User: The target is bacterial ureidoglycolate hydrolase, possibly one domain of it: MIKIKLLNKKEFEKYGTIIEPQDKNKIFDVICKEEEKVGWRIGYLVMSPQEVSTIEAHPNSQETFEPVKGTSVIIVAEPHKPQNIEAFLLDKPVCLKKGVWHGILVLSETAEIKITENFEVESIYYNLEKPLNIYIGILER

The starting design is a 69-residue minibinder: MSEDYENAVKLSPEELRKLVKQYKEGGHPGIFRWPGGREVPLSEVDEEELEKALENEENYELELSLVEV

Predicted starting complex, target first:
């Protein structure tokens, strides 16, 4: 069982950056950037609830996940430890570091997520030993 | 309170009622654990049984997690 957590800097920083104001004195603040001179693309993901059997990583590119509609969960793991999955409610946009394993589970009837990434993306895949699914239970002390 | 308890994503009874209806209509995958440990597909939760259980929700807090199936 993997607890779903609220996004917070302390626990998420090894996977990426939460896209939110970092300096209350700035109207505009660059939160994440790609310094290599590469093209970019914006994708739009529409998903319904489904099991996750495979996670992916992009060794050479970053990727944003920007929730637009619905309720979704991002699962992540460090590049060298794809079996060590953590889960976060995707209630804020995030930018994943290069090589971070990730996947999406949807709680609502549908979820819509805007994705910005490099124009050309290399993907590697990791098959989970068992599929992951949403689980709702009573909190135990 | 422990940090694990405070950091958990929680559902209200109203949110749970809505999810059960949506999952039944869509046939979506997902698992619900009843008090006492009985597990059923969220899409197969009996809404009348759920309503009776939620009438005693004074001490209920519902947690979202992921499970291996």
């Amino acid at each position: 069982m993997i607890k779903i957590k609220l996004l917070n800097k302390k626990e998420f920083e090894k996977y990426g950056t939460i896209i939110e104001p970092q300096d209350k004195n700035k109207i505009f603040d660059v939160i994440c950037k790609e310094e290599e001179k590469v093209g970019w693309r914006i994708g739009y993901l529409v998903m319904s609830p489904q099991e996750v059997s495979t996670i992916e990583a992009h060794p050479n590119s970053q990727e944003t996940f920007e929730p637009v509609k619905g309720t979704s969960v991002i699962i992540v793991a460090e590049p060298h430890k794809p079996q060590n999955i953590e889960a976060f409610l995707l209630d804020k946009p995030v930018c994943l570091k290069k090589g971070v394993w990730h996947g999406i589970l949807v709680l609502s009837e549908t979820a819509e997520i805007k994705i910005t990434e490099n124009f050309e993306v290399e993907s590697i895949y990791y098959n989970l030993e068992k599929p992951l699914n949403i689980y709702i239970g009573i909190l135990e002390r | 309170m422990s940090e694990d308890y405070e950091n958990a994503v929680k559902l209200s009874p109203e949110e749970l009622r809505k999810l059960v209806k949506q999952y039944k209509e869509g046939g979506h995958p997902g698992i619900f654990r009843w008090p006492g440990g009985r597990e059923v597909p969220l899409s197969e939760v009996d809404e009348e049984e759920l309503e009776k259980a939620l009438e005693n929700e004074e001490n209920y807090e519902l947690e979202l997690s992921l499970v291996e199936v």

How does it sit?

Reply: Every structure and binding outcome here is computed, not measured. The binder's second and fourth strands pair with the target's C-terminal strand, around target Ile134 to Leu139. Binder Val9 and Leu66 also make backbone hydrogen bonds near the target's N-terminus. Binder Leu11, Leu16, Phe32, Leu42 and Leu64 surround target Ile136, while binder Tyr23, His28 and Pro29 rest against target Pro49.

User: Binder Glu61, in the fourth strand, touches target Leu139 and pairs with its backbone. How would you rate E61D?

Reply: Beneficial, according to the prediction. Asp61 keeps the backbone bond and trades the Leu139 packing for contact and a salt bridge with target Arg141. The shorter acid probably places its charge better. E61D is carried forward into the parent, meaning the best design so far.

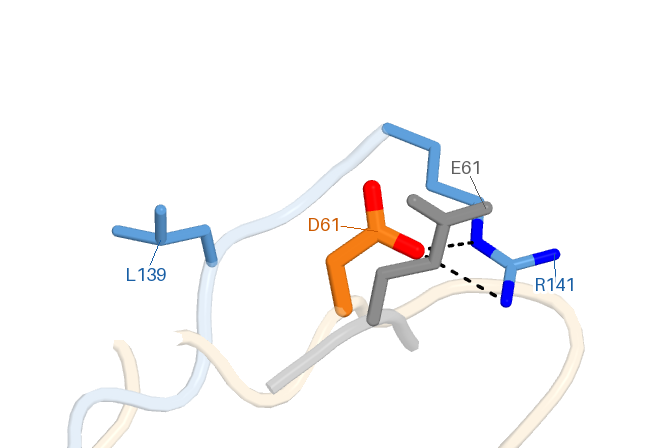
E61D is shown with the old side chain gray, the new one orange, and target Leu139 and Arg141 blue. These views use one predicted model apiece and draw its polar contacts as dashes; the text counts only contacts that most of the models share.

User: Binder Phe32, in the second strand, lies against target Ile136 and Ile138. Suppose F32R were present. Would this be a poorer binder?

Reply: Yes, a far poorer one is predicted. No reliable pose emerges, plausibly because burying a charge between isoleucines is costly.

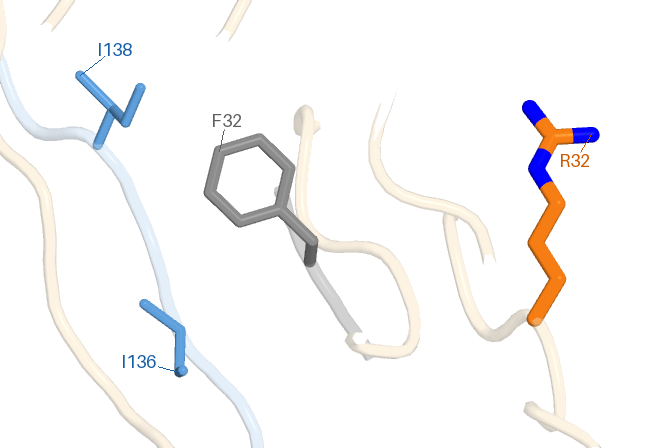
F32R is laid onto the parent's pose beside target Ile136 and Ile138.

User: What happens to affinity when F32W replaces that same ring between the isoleucines?

Reply: Predicted affinity falls sharply. Trp32 touches target Ile136 and Gly137 but loses Ile138, suggesting that the larger ring fits this space poorly.

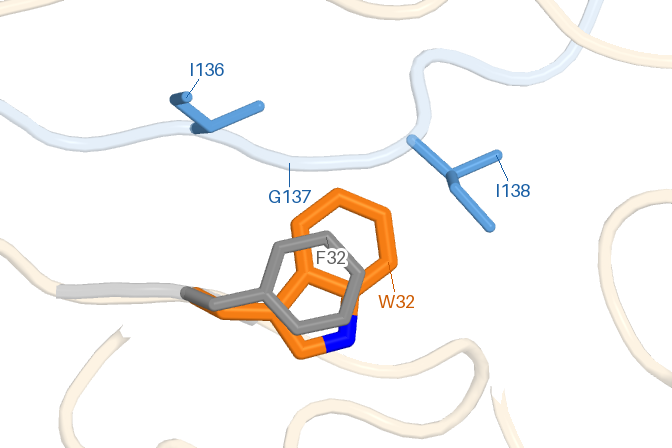
F32W appears with target Ile136, Gly137 and Ile138.

User: Binder Ser65, in the fourth strand, touches target Met1 and Tyr135, pairing with the latter's backbone. Should S65Y bind worse than the parent?

Reply: Yes, it is expected to bind much worse. Tyr65 keeps those contacts and adds target Ile2 and Lys3, so its bulk may crowd the target's N-terminus.

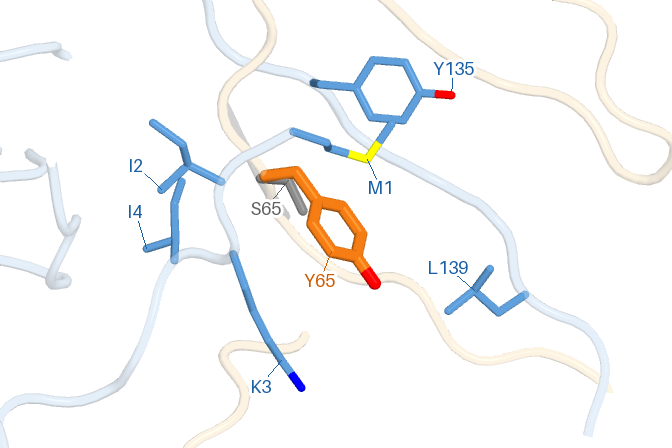
S65Y appears with target Met1, Ile2, Lys3 and Tyr135.

User: Rate S65N, at the same serine beside target Met1 and Tyr135.

Reply: Neutral, by prediction. Asn65 reproduces serine's contacts, so a compact polar residue seems to suffice. The parent keeps serine.

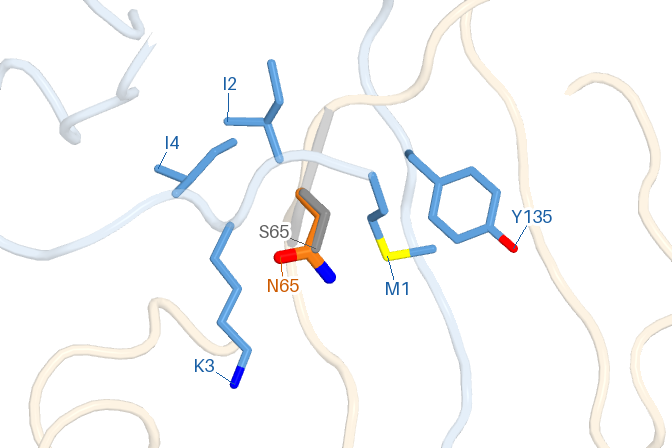
S65N is shown near target Met1, Lys3 and Tyr135.

User: Binder Pro35, in a loop, touches target Ile138. Would P35I make a poorer binder?

Reply: No, a better one is predicted. Ile35 reaches target Glu140 as well as Ile138, and binder Asn7 gains a hydrogen bond to target Glu11, though binder Glu39 and Tyr60 lose some packing. A larger hydrophobic side chain or a freer backbone may help. P35I joins the parent.

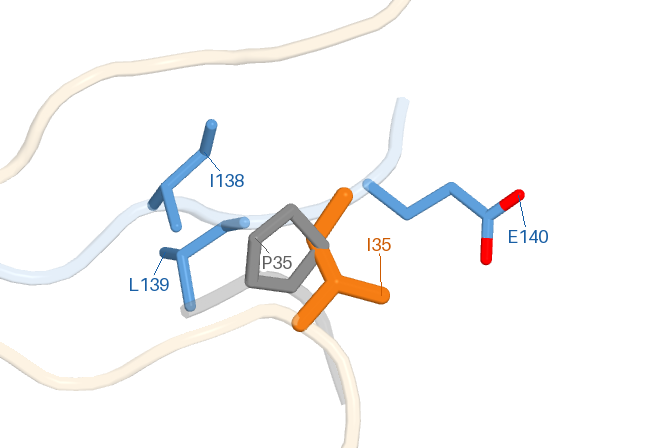
P35I appears with target Ile138, Leu139 and Glu140.

User: Binder Tyr23, in the first helix, touches target Pro49 and hydrogen-bonds to the backbone of target Leu107. What does Y23F do to affinity?

Reply: Computed affinity drops steeply. Phe23 still meets Pro49 but has no hydroxyl for the hydrogen bond, which is the likely cause.

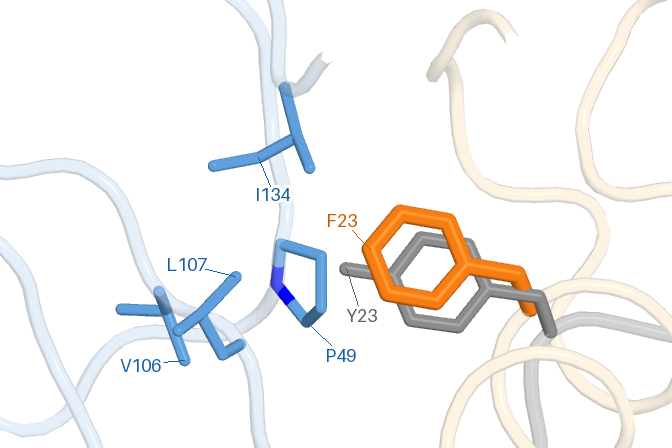
Y23F appears with target Pro49, Val106 and Leu107.

User: Binder Leu66, in the fourth strand, pairs with target Ile2 and nestles among target Ile4, Ala87, Leu105 and Ile134. Should L66W bind worse than the parent?

Reply: Yes, far worse by prediction, with no dependable pose. Tryptophan is probably too large for this pocket.

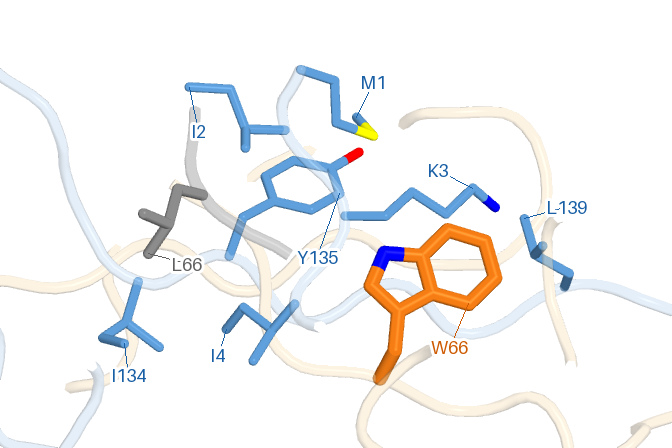
L66W is laid onto the parent's pose near target Ile2, Ile4 and Ile134.

User: Rate Y23L with E68Y. Binder Tyr23 meets target Pro49 and Leu107, and binder Glu68, in the fourth strand, touches target Lys130.

Reply: Harmful, the prediction says. Leu23 touches Pro49 and Leu107 without the hydrogen bond, while Tyr68 adds target Ile2 and Leu132. The missing bond may matter again, but this mutant cannot separate the replacements.

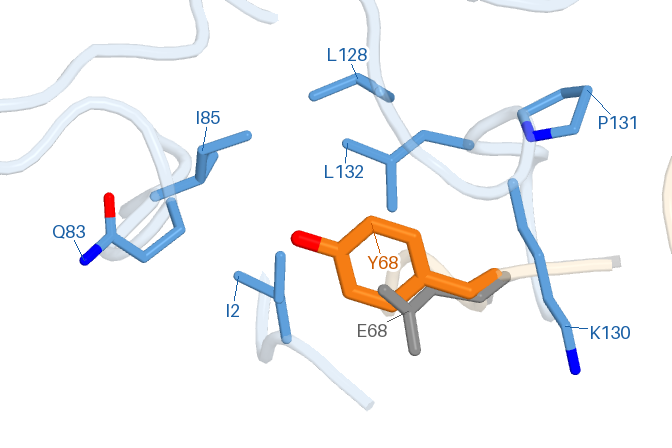
E68Y appears with target Ile2, Lys130 and Leu132.

User: Binder Tyr60, in the fourth strand, touches target Ile138 and has a backbone hydrogen bond to target Arg141. Would Y60V make a poorer binder?

Reply: Yes, a much poorer one in the model. Val60 retains Ile138 but loses the Arg141 bond, and binder Asn7 and Val9 lose their backbone pairing with the target. The ring may help seat the whole binder.

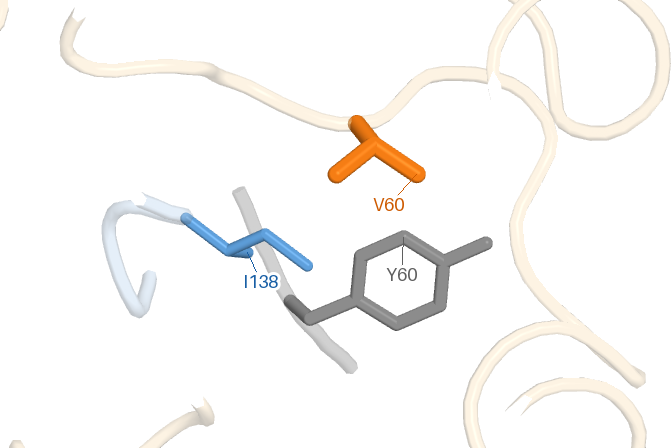
Y60V appears beside target Ile138, with the parent laid onto the mutant's pose.

User: Binder Leu42, in a loop, touches target Ile136. What happens to affinity with L42Y?

Reply: Predicted affinity falls a long way. Tyr42 still reaches Ile136, but binder Leu11 no longer does, and binder Ile31 loses its backbone bond to target Ile134. The ring probably pushes its neighbours aside.

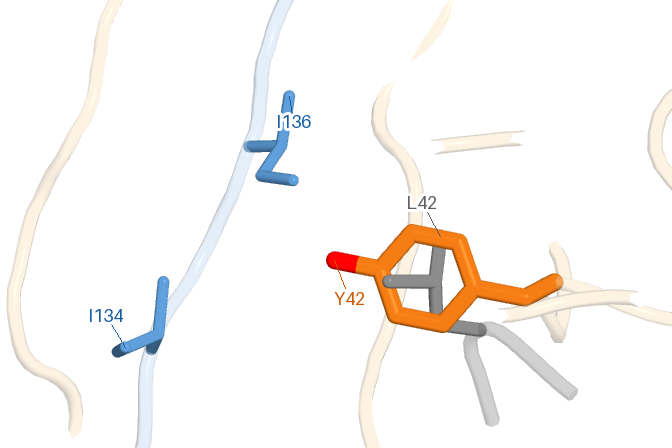
L42Y appears with target Ile134 and Ile136.

User: Binder Phe32 touches target Ile136 and Ile138, and binder Ala53, in the second helix, only grazes Ile138. Should F32L with A53I bind worse than the parent?

Reply: Yes, much worse binding is expected. Leu32 keeps both isoleucines and Ile53 now presses on Ile138, so the contacts do not explain the loss. Neither replacement can be blamed alone.

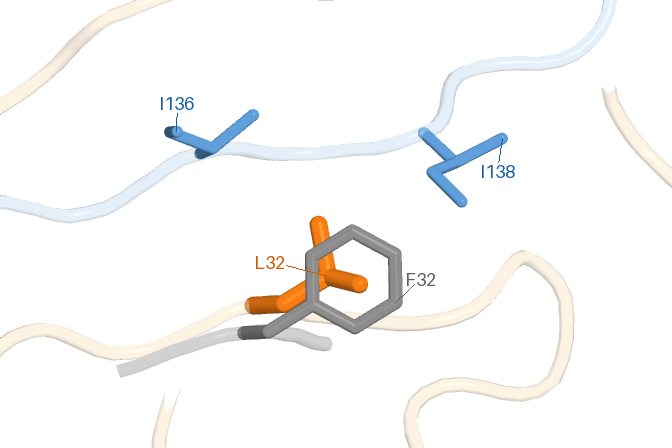
F32L appears with target Ile136 and Ile138.

User: Binder Leu16, in the first helix, rests on target Ile136. Rate L16W.

Reply: Very harmful, by prediction. The mutant finds no convincing pose, perhaps because tryptophan overfills the cluster around Ile136.

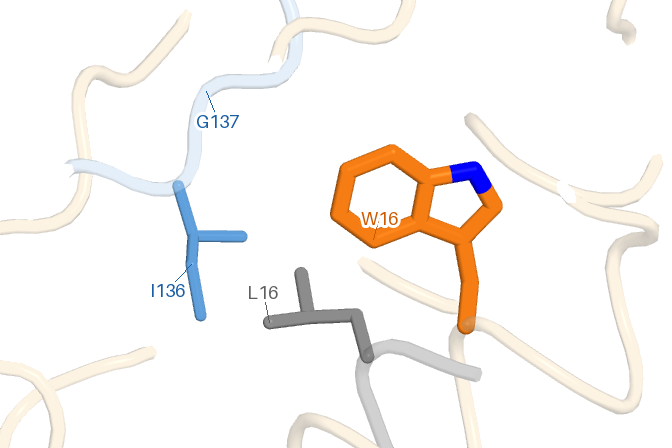
L16W is shown near target Ile136 and Gly137.

User: Suppose L66N replaced the binder leucine lodged among target Ile4, Ala87, Leu105 and Ile134. Would binding be poorer?

Reply: Yes, far poorer in the model. Asn66 makes no persistent contact with the target. Together with L66W, this suggests that the pocket needs a hydrophobic residue of moderate size.

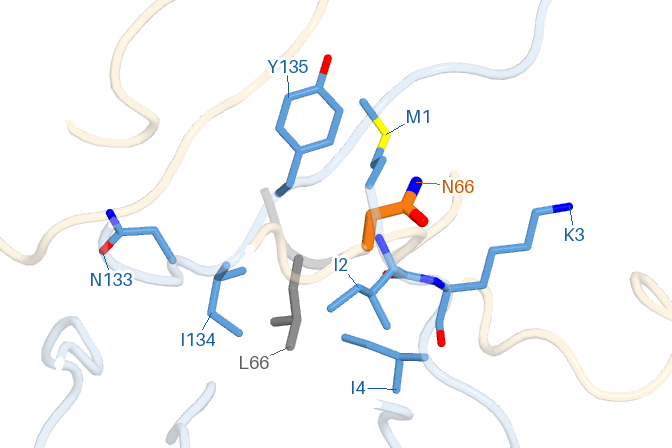
L66N appears with target Ile2, Ile4 and Ile134.

User: Binder Leu62, in the fourth strand, touches target Ile138. How does affinity respond to L62K?

Reply: Computed affinity falls sharply. Lys62 still touches Ile138, but binder Ile35 loses target Glu140 and binder Tyr60 loses its bond to target Arg141. A charge probably suits this nonpolar spot badly.

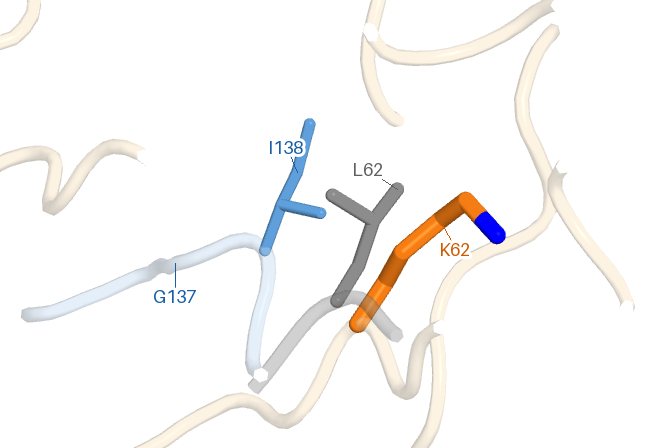
L62K appears with target Gly137 and Ile138.

User: Binder Leu19, in the first helix, leans on target Leu107. Should L19F bind worse than the parent?

Reply: Yes, it is predicted to bind far worse. Phe19 keeps Leu107, and the contacts offer no clear explanation, though the rigid ring may fit less well.

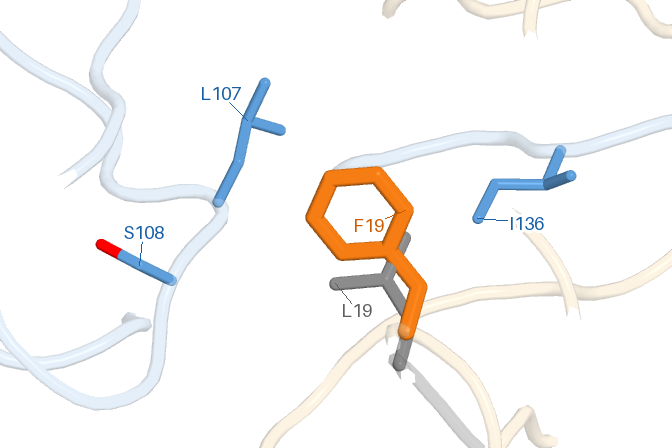
L19F appears with target Leu107, Ser108 and Ile136.

User: Binder Glu63, in the fourth strand, pairs with target Gly137 and touches target Leu139. Rate E63K.

Reply: Strongly harmful, as modelled. Lys63 keeps both contacts, but binder Asn7 and Tyr60 lose hydrogen bonds to the target. Repulsion from nearby target Lys3 is a possible cause.

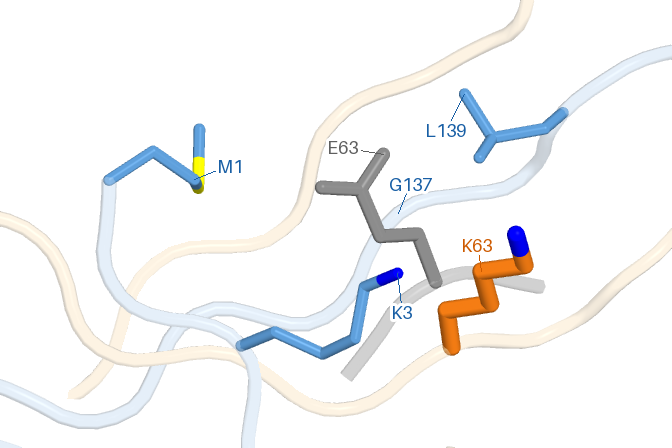
E63K appears with target Lys3, Gly137 and Leu139.

User: Binder Leu62 touches target Ile138, and binder Glu68 touches target Lys130. Suppose L62F and E68P were both present. Would this be a poorer binder?

Reply: No, a better one is predicted. Phe62 stays on Ile138, Pro68 adds target Leu132, and binder Arg33 gains a hydrogen bond to target Tyr135. The aromatic ring may cover Ile138 more fully, and proline may steady the strand's end, but their contributions cannot be separated. Both enter the parent.

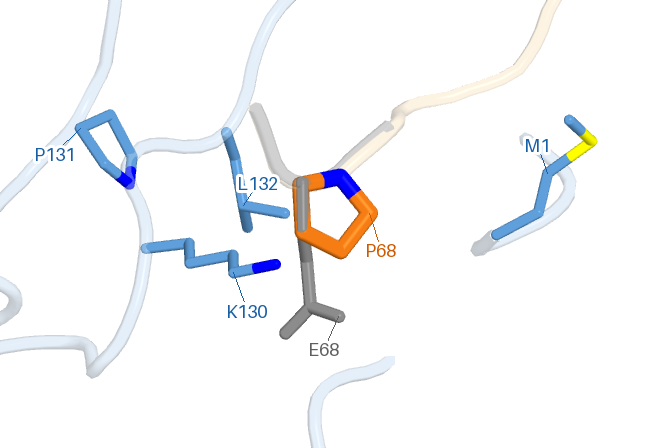
E68P appears with target Lys130, Pro131 and Leu132.

User: Binder His28, in a loop, touches target Pro49. The binder's terminal Val69 pairs with target Pro131 and touches target Asn133. What happens to affinity with H28L and V69L?

Reply: Predicted affinity drops greatly. Leu28 keeps Pro49, and Leu69 adds packing against target Glu51 and Pro131. However, binder Tyr23 loses both Pro49 and its hydrogen bond to target Leu107. That disturbance may explain the drop, though neither replacement is isolated.

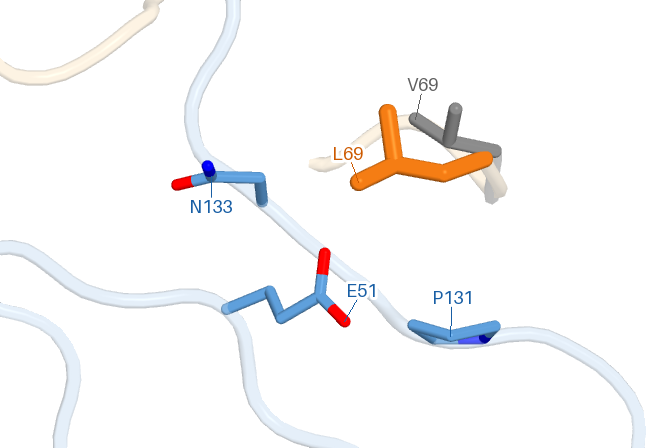
V69L appears with target Glu51, Pro131 and Asn133.

User: Which design is best overall?

Reply: The one carrying E61D, P35I, L62F and E68P. Its interface is modelled with confidence, and it is predicted to bind far better than the starting design.

Its sequence is: MSEDYENAVKLSPEELRKLVKQYKEGGHPGIFRWIGGREVPLSEVDEEELEKALENEENYDFELSLVPV

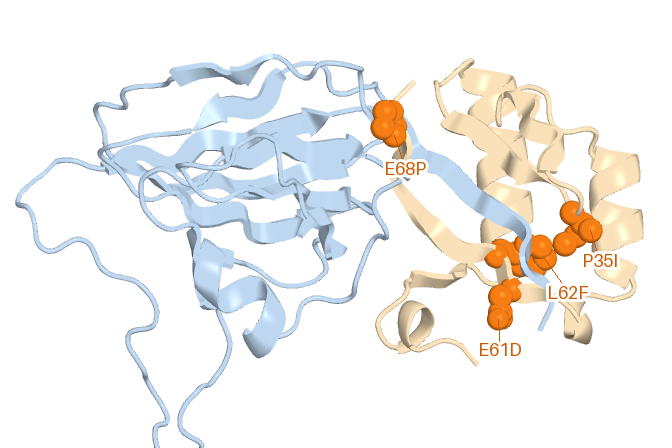
The final complex shows the target in pale blue, the binder in pale orange, and the side chains changed from the start as orange spheres.

User: What does this target want from a binder?

Reply: The predictions favor backbone pairing along the target's C-terminal strand, with closely fitted hydrophobic side chains around target Ile136 and Ile138. On the binder, that means Leu16, Phe32, Leu42 and Tyr60, with isoleucine preferred over proline at 35 and leucine or phenylalanine at 62. Phe62 is favored together with Pro68. Binder Leu19 suits target Leu107, and binder Leu66 suits the pocket lined by target Ile4, Ala87, Leu105 and Ile134.

Among the binder's polar residues, they favor Tyr23 bonding to the backbone of target Leu107, Asp61 beside target Arg141, glutamate over lysine at 63, and a compact serine or asparagine at 65.

They argue against positive charge at binder positions 32 and 62, a polar residue at 66, and oversized rings at 16, 19, 32, 42, 65 and 66. Extra contacts alone do not ensure better predicted binding, as size and chemistry also have to fit the site.